The target is a DUF2147 domain-containing protein from a Methylobacteriaceae bacterium.

Target sequence: MVSMFHGSNFVAVAMLTAAGLLPAHAGPKNRFDGNWSVEVITRHGKCDMYKWRIVVGGGKITDLQGNLAQATGGISARGRVAVVLTRGSDSLSATGSLSTQSGSGSWVSKSKGCSGEWRAERL

Starting minibinder sequence: QSEMEEIRRLLAELQMEMDMFDDLLREMRRSGDGNEEFIREVERYRQQAEREYNAGLREYQREQSQ

This is the structural model for those sequences.
């Protein structure tokens, strides 16, 4: 005769609050975090124009076109942009600035032999 | 007091910004595939942030002594 509840003199109540483990794992919030639509405009070279959806979290580009991004650098709390995006042997380096709802700057891809401008709009 | 708190917050933001540029520059130098013009622009951003940090620190120390 064994009863799980009868045999246990102490039950440590496991508080299963998924949010209760301190959402302190969230890094410093950055006022530029969120979803952005970015036009990537070629001015030099024979690259196409692109319109990308990116996600910024903790000042870092975390997602590009719905997939995990490979990025170094990011967006400062003051809106300064300095980032390198990579995919395989291709890379894109970008600088510029964001305001609360928009942004602009320049980009270069040495791997593709192209450069140009970017413009962002918050979604 | 609230002025000093705002200066402390600005100094923290500038330190984080400089750290981000330093990490980026370190990665670019390690990989060897960054373009020189991009690197120089990031270095200019870093220098600007450092100047602003030093000015903010001087203002903080001045407020502390009043």
């Amino acid at each position: 005769m064994v009863s799980m509840f009868h045999g246990s003199n102490f039950v440590a109540v496991a508080m299963l609050t998924a949010a209760g483990l301190l959402p302190a794992h969230a890094g410093p919030k950055n006022r530029f975090d969120g979803n952005w639509s970015v036009e990537v405009i070629t001015r030099h070279g024979k690259c196409d124009m692109y319109k990308w959806r990116i996600v910024v979290g903790g000042g870092k580009i975390t997602d590009l076109q719905g997939n995990l991004a490979q990025a170094t650098g990011g967006i400062s709390a003051r809106g300064r942009v300095a980032v390198v995006l990579t995919r395989g042997s291709d890379s894109l380096s970008a600088t510029g600035s964001l305001s609360t709802q928009s942004g602009s700057g320049s980009w270069v891809s040495k791997s593709k032999g192209c450069s140009g401008e970017w413009r962002a709009e918050r979604l | 007091q609230s002025e000093m708190e705002e200066i402390r917050r600005l100094l923290a933001e500038l330190q984080m910004e400089m750290d981000m540029f330093d990490d980026l520059l370190r990665e670019m130098r390690r990989s060897g595939d960054g373009n020189e013009e991009f690197i120089r622009e990031v270095e200019r951003y870093r220098q600007q942030a450092e100047r602003e940090y030093n000015a903010g620190l001087r203002e903080y120390q001045r407020e502390q002594s009043q």

All structures and binding outcomes here are computed predictions, and none has been checked by experiment.

## Mutant 1: F38->R

Problem: The starting design is the first baseline. In its second helix, F38 packs against target V84, S93, A94 and T95. What does F38->R do?

Solution: It is predicted to be severely damaging. Arginine keeps S93 and T95 and hydrogen-bonds to target T95 and S106, but leaves V84 and A94. Polar bonds seem a poor substitute for a nonpolar ring on this strand surface.

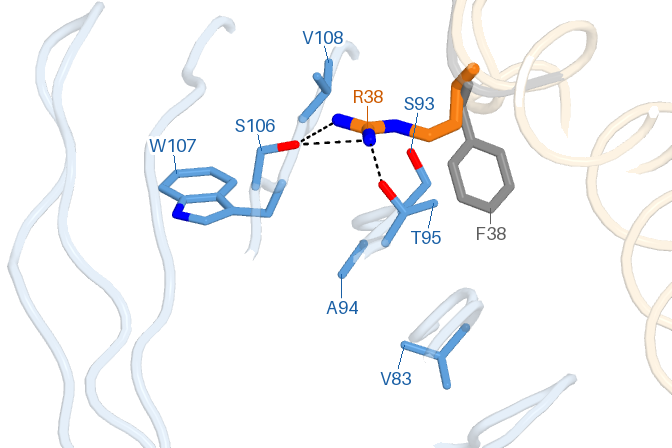
F38->R near target S93, T95 and S106, with the old side chain gray, the new one orange and target residues blue. These views use one predicted model apiece and draw its polar contacts as dashes; the text follows the consensus of the predictions, so the two can differ.

## Mutant 2: E50->Q

Problem: Binder E50, in helix 2, has no stable contact with the target. Does removing its charge with E50->Q matter?

Solution: The edit is predicted to be tolerated, with no real gain, so the baseline stays. Glutamine makes no stable contact either.

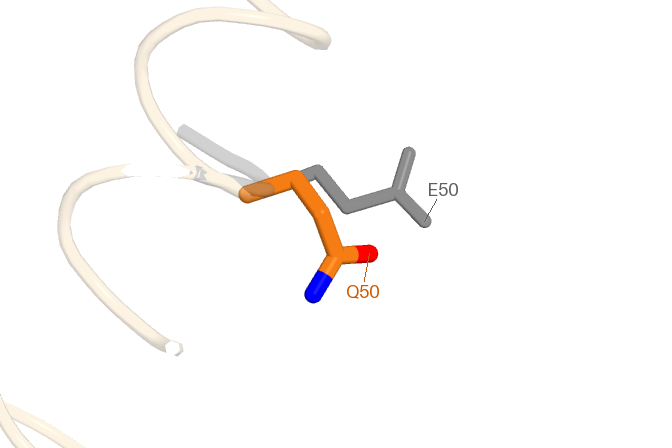
E50->Q, with no target residue near enough to draw.

## Mutant 3: E17->R

Problem: In binder helix 1, E17 rests against target S76 and hydrogen-bonds to it. How does the charge reversal E17->R fare?

Solution: Predicted binding diminishes sharply, and the binder can no longer be placed with confidence. Repulsion from nearby target R78 and R80 is a plausible cause.

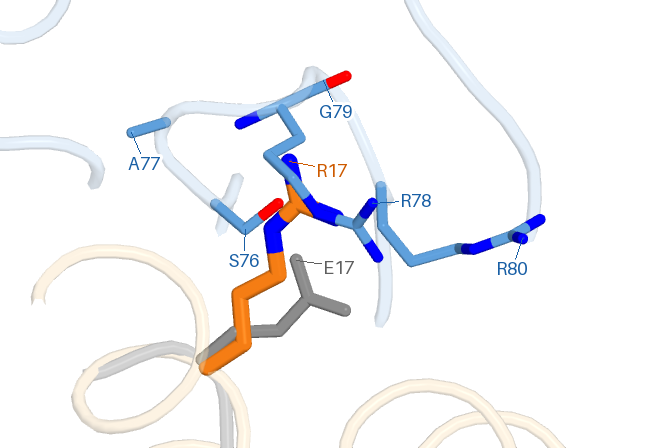
E17->R laid onto the baseline pose, near target S76, R78 and R80.

## Mutant 4: M20->Y

Problem: Binder M20, in helix 1, lies along target G73, G74, I75 and S76. What follows from M20->Y?

Solution: The mutant is predicted to be highly damaging. Tyrosine stays on the glycines and hydrogen-bonds to the G74 backbone, but loses I75 and S76. Binder F21 also leaves target A82, and binder L24 leaves target T72. A rigid ring probably fits this stretch less well than flexible methionine.

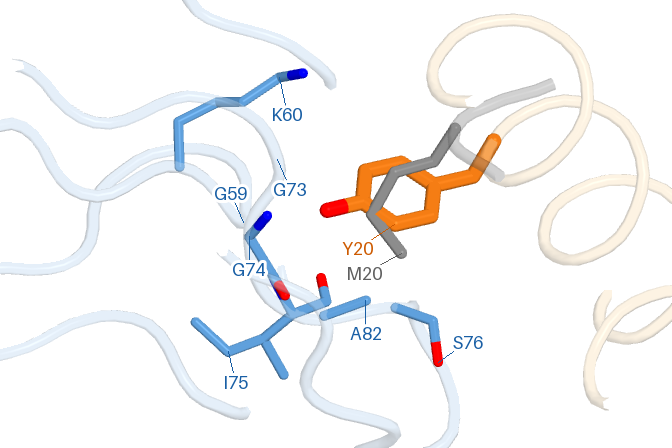
M20->Y beside target G73, G74, I75 and S76.

## Mutant 5: F38->H

Problem: F38->H puts a smaller, more polar ring where the binder's phenylalanine meets target V84 and S93 to T95. Can it do the same job?

Solution: This edit is predicted to diminish binding greatly. Histidine hydrogen-bonds to target S93 and packs against A94, T95, W107 and V108, but loses V84, as arginine did. Being aromatic appears insufficient without phenylalanine's size and nonpolar character.

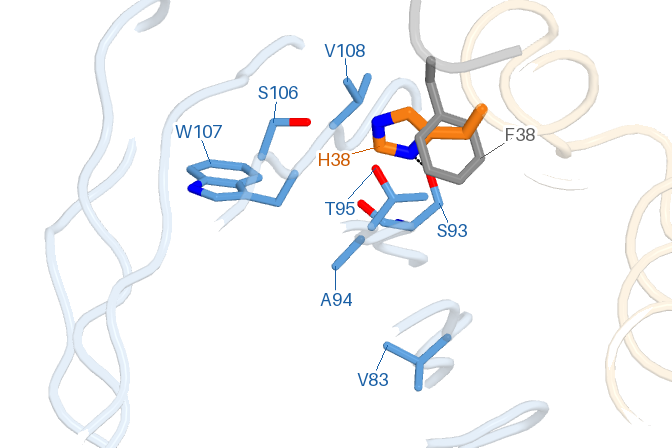
F38->H among target S93, A94, T95, W107 and V108.

## Mutant 6: M28->L and E41->Y

Problem: Binder M28, in helix 1, packs against target V84, while E41, in helix 2, touches and hydrogen-bonds to target T95. What happens with M28->L and E41->Y together?

Solution: The pair is predicted to be damaging. Leucine only grazes V84. Tyrosine packs against target R80, A82 and T95 and hydrogen-bonds to R80 and the backbones of V81 and G96, while binder Y45 loses T95. The new bonds may not repay the lost packing, though neither edit can be blamed individually.

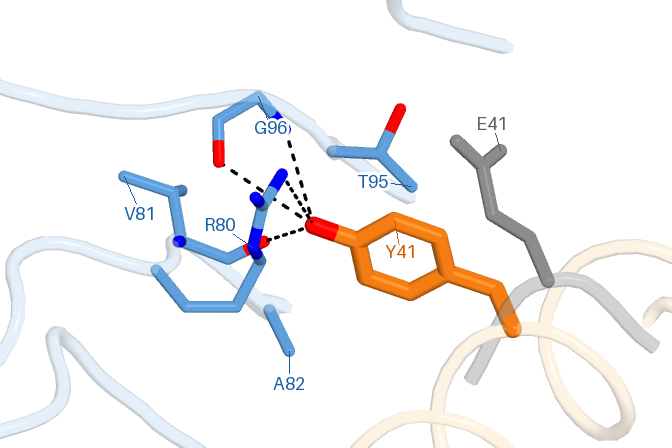
E41->Y near target R80, V81, A82, T95 and G96.

## Mutant 7: Y45->W

Problem: Binder Y45, in helix 2, sits against target R80 and T95. What does the larger ring of Y45->W change?

Solution: Predicted binding is essentially unchanged, and the baseline stands. Tryptophan touches the same residues, which suggests that extra bulk fits here but adds little.

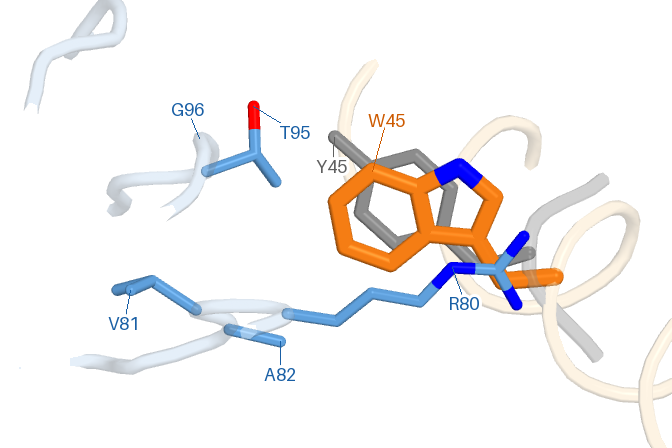
Y45->W beside target R80 and T95.

## Mutant 8: E13->D and F38->M

Problem: Binder E13, in helix 1, touches target A77, and F38 covers target V84 and S93 to T95. How does E13->D combined with F38->M fare?

Solution: A large drop in binding is predicted. Aspartate keeps A77. Methionine packs against target S93 to T95, W107 and V108, but misses V84. That loss, shared with the earlier replacements of F38, makes position 38 the likelier cause, although E13->D is not tested alone.

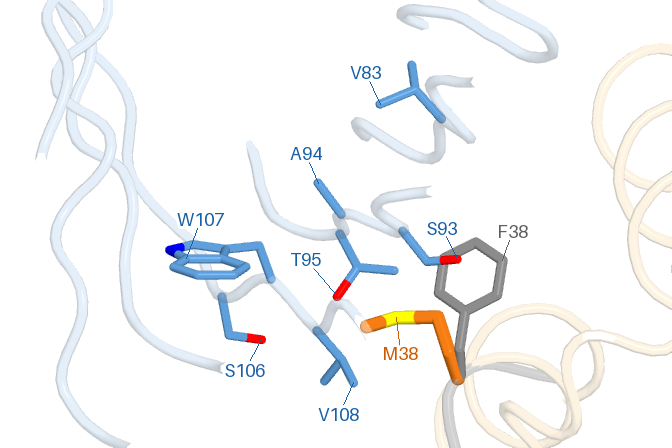
F38->M among target S93, A94, T95, W107 and V108.

## Mutant 9: L14->I

Problem: Binder L14, in helix 1, packs against R78 in a target loop. Does moving the side chain's branch point with L14->I make a difference?

Solution: The edit is predicted to boost binding, and this mutant becomes the baseline. Isoleucine packs against R78 too, so its contacts do not explain the gain. It may simply fit the arginine's hydrocarbon stem better.

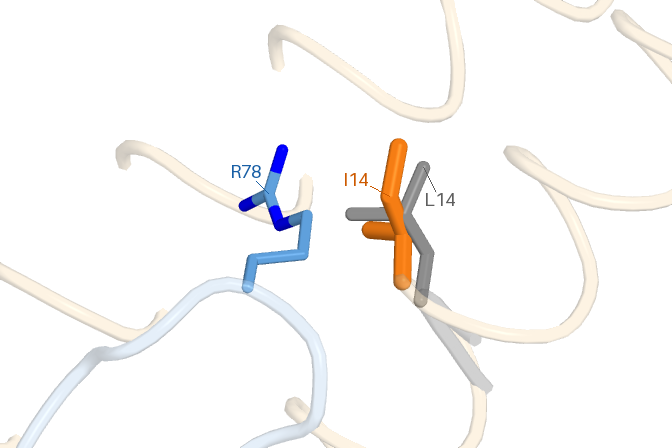
L14->I next to target R78.

## Mutant 10: E17->D

Problem: In the new baseline, binder E17 hydrogen-bonds to target S76 and forms a salt bridge with R78. What comes of E17->D, which keeps the charge on a shorter side chain?

Solution: Shortening it is predicted to diminish binding. Aspartate still touches S76 and hydrogen-bonds to the target's A77 backbone, but loses both the S76 hydrogen bond and the salt bridge. Binder I14 also leaves R78. Reach seems to matter as well as charge.

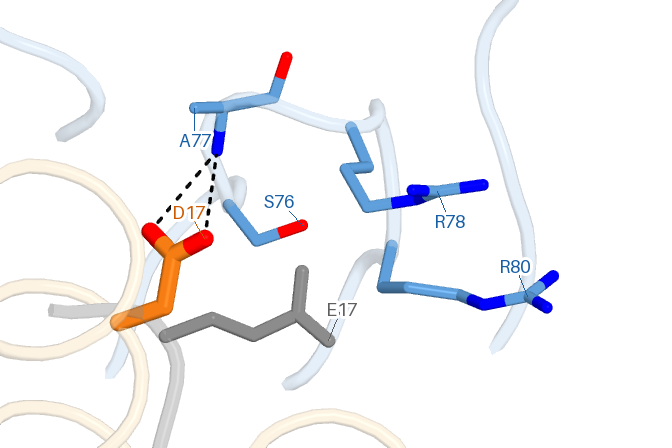
E17->D near target S76, A77, R78 and R80.

## Mutant 11: I14->Y

Problem: Binder I14 rests on target R78. What is the effect of offering that arginine an aromatic ring through I14->Y?

Solution: The effect is predicted to be very damaging. Tyrosine packs against R78 and hydrogen-bonds to it, but binder E52 loses its salt bridge to that arginine. Binder F38 also loses target A94, and Y45 its hydrogen bond to the target's G96 backbone. The bulky ring may displace R78 and unsettle helix 2.

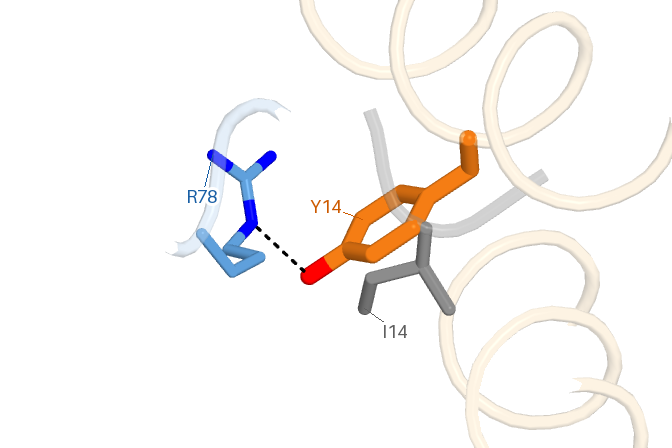
I14->Y next to target R78.

## Mutant 12: N35->D and Y45->M

Problem: N35, in the loop between the binder's helices, touches target V108 and K110. Binder Y45 packs against target T95 and hydrogen-bonds to the G96 backbone. What do N35->D and Y45->M do together?

Solution: They are predicted to be advantageous, and both are carried into the baseline. Aspartate keeps V108 and K110, while methionine keeps T95 without the G96 bond. A negative charge near K110 may help, although no salt bridge appears and binder G34 loses a backbone hydrogen bond to that lysine. Neither edit can be credited alone.

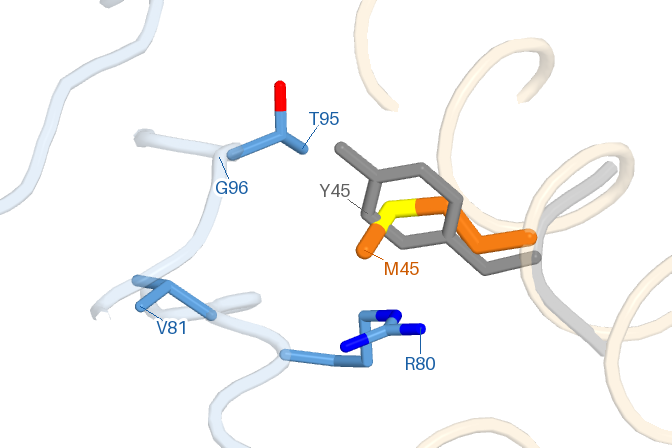
Y45->M near target R80, T95 and G96.

## Mutant 13: E27->T and S65->A

Problem: Binder E27, in helix 1, touches target T72, whereas S65, at the end of helix 2, has no lasting target contact. How do E27->T and S65->A affect the design?

Solution: Both together are predicted to be tolerated, without displacing the baseline. Threonine still touches T72 and alanine stays off the interface. The T72 contact apparently needs no charge.

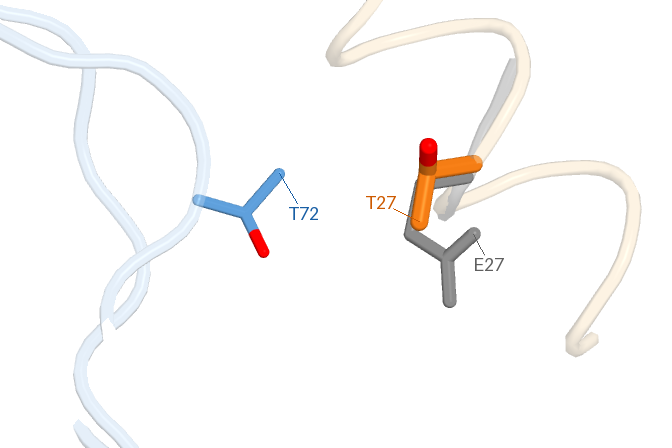
E27->T beside target T72.

## Mutant 14: E17->R and F21->M

Problem: Binder E17 now hydrogen-bonds to target S76, pairs with R78 and touches R80. A helical turn away, F21 packs against target A82. What results from E17->R with F21->M?

Solution: Binding is predicted to diminish drastically, and no reliable binding arrangement emerges. E17->R had this effect alone in mutant 3, so the charge reversal probably suffices to explain it. The role of F21->M remains unknown.

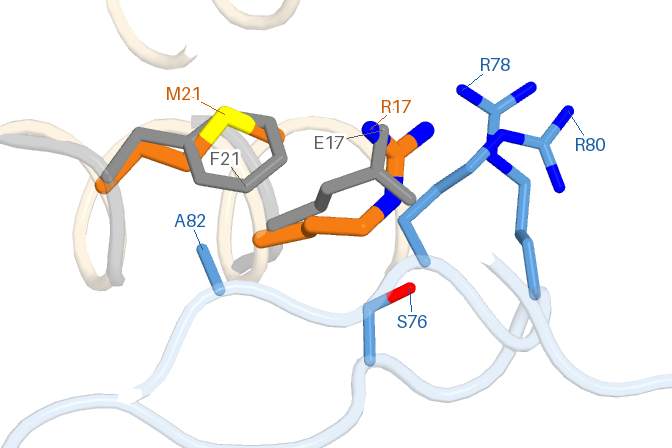
E17->R and F21->M laid onto the baseline pose, near target S76, R78, R80 and A82.

## Mutant 15: Q61->E

Problem: Binder Q61, late in helix 2, makes no persistent target contact. Does adding a negative charge with Q61->E matter?

Solution: The prediction is neutral, so the edit is not kept. Glutamate also makes no steady contact, and is probably too far from the target's arginines to matter.

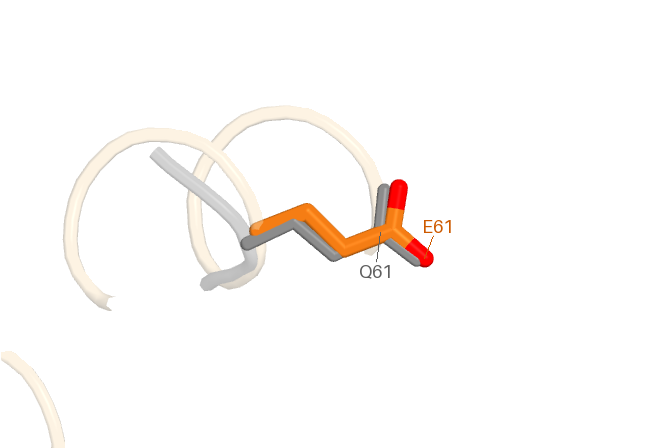
Q61->E, with no target residue within drawing range.

## Mutant 16: E52->D

Problem: Binder E52, in helix 2, forms a salt bridge with target R78. What does the shorter acid of E52->D do here?

Solution: It is predicted to be tolerated, and the baseline is unchanged. Aspartate keeps the salt bridge and also packs against R78. Unlike position 17, this site seems close enough for either acid.

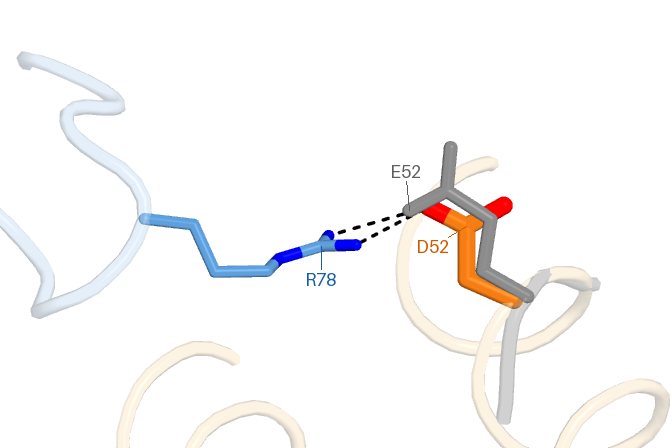
E52->D next to target R78.

## Mutant 17: R9->I and Q61->E

Problem: Neither binder R9, in helix 1, nor Q61 steadily touches the target. Does making the binder more negative with R9->I and Q61->E alter the outcome?

Solution: Predicted binding stays about level, and the baseline remains. Neither new residue gains a stable contact, suggesting that charge away from the interface counts for little.

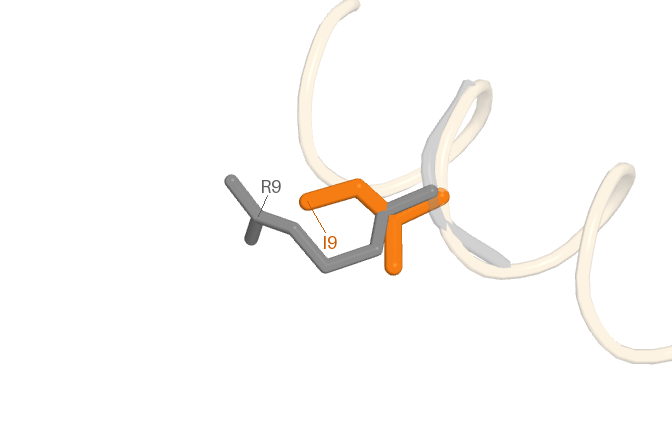
R9->I, with no target residue close enough to show.

## Mutant 18: R9->I

Problem: What does R9->I do by itself, replacing a charged binder residue outside the interface with a nonpolar one?

Solution: It is predicted to be tolerated but brings no clear benefit, and is not kept. Isoleucine makes no lasting target contact, which likely explains the indifference.

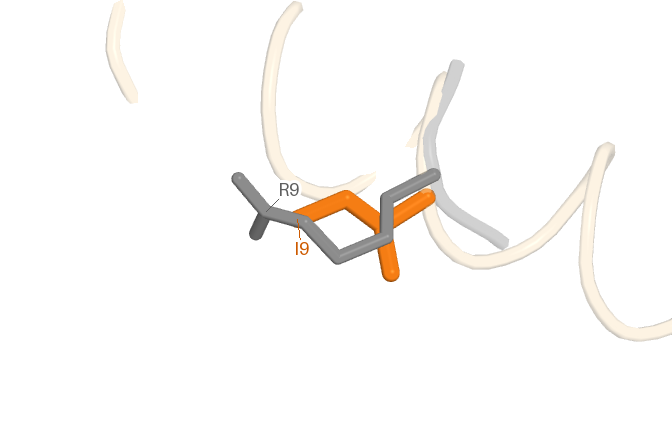
R9->I, with no target residue nearby to draw.

## What the target wants

The best design is mutant 12, which carries L14->I, N35->D and Y45->M. It has a confidently modelled interface and is predicted to bind better than the starting design.

Final sequence: QSEMEEIRRLLAEIQMEMDMFDDLLREMRRSGDGDEEFIREVERMRQQAEREYNAGLREYQREQSQ

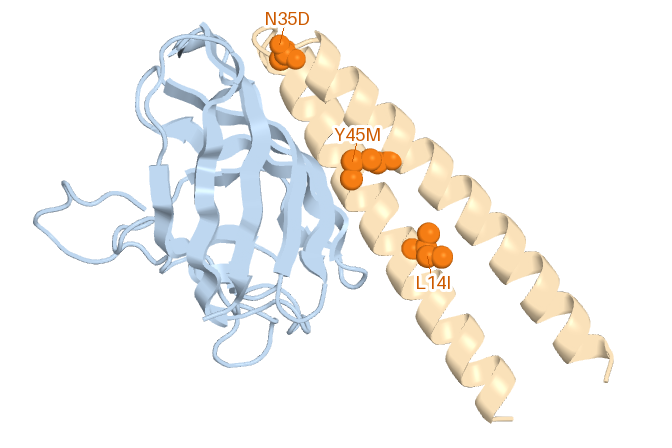
The final complex, with the target pale blue, the binder pale orange and side chains that differ from the start as orange spheres.

On the target's strands, the predictions favor nonpolar packing: phenylalanine at binder position 38, spanning target V84 and S93 to T95, and methionine at 20, along target G73 to S76. Binder F21, L24 and M28 extend this surface over target A82, T72 and V84, though none is tested alone.

Around target R78, the predictions favor glutamate at binder position 17, either acid at 52 and isoleucine at 14. Aspartate at 35, near target K110, and methionine at 45, on target T95, are favored as a pair. Binder positions 9, 27, 50, 61 and 65 accept the edits tried with little predicted effect.

The predictions argue against replacing F38, shortening E17 or making it positive, and placing tyrosine at 14 or 20. Above all, they discourage trading existing packing or salt bridges for new hydrogen bonds.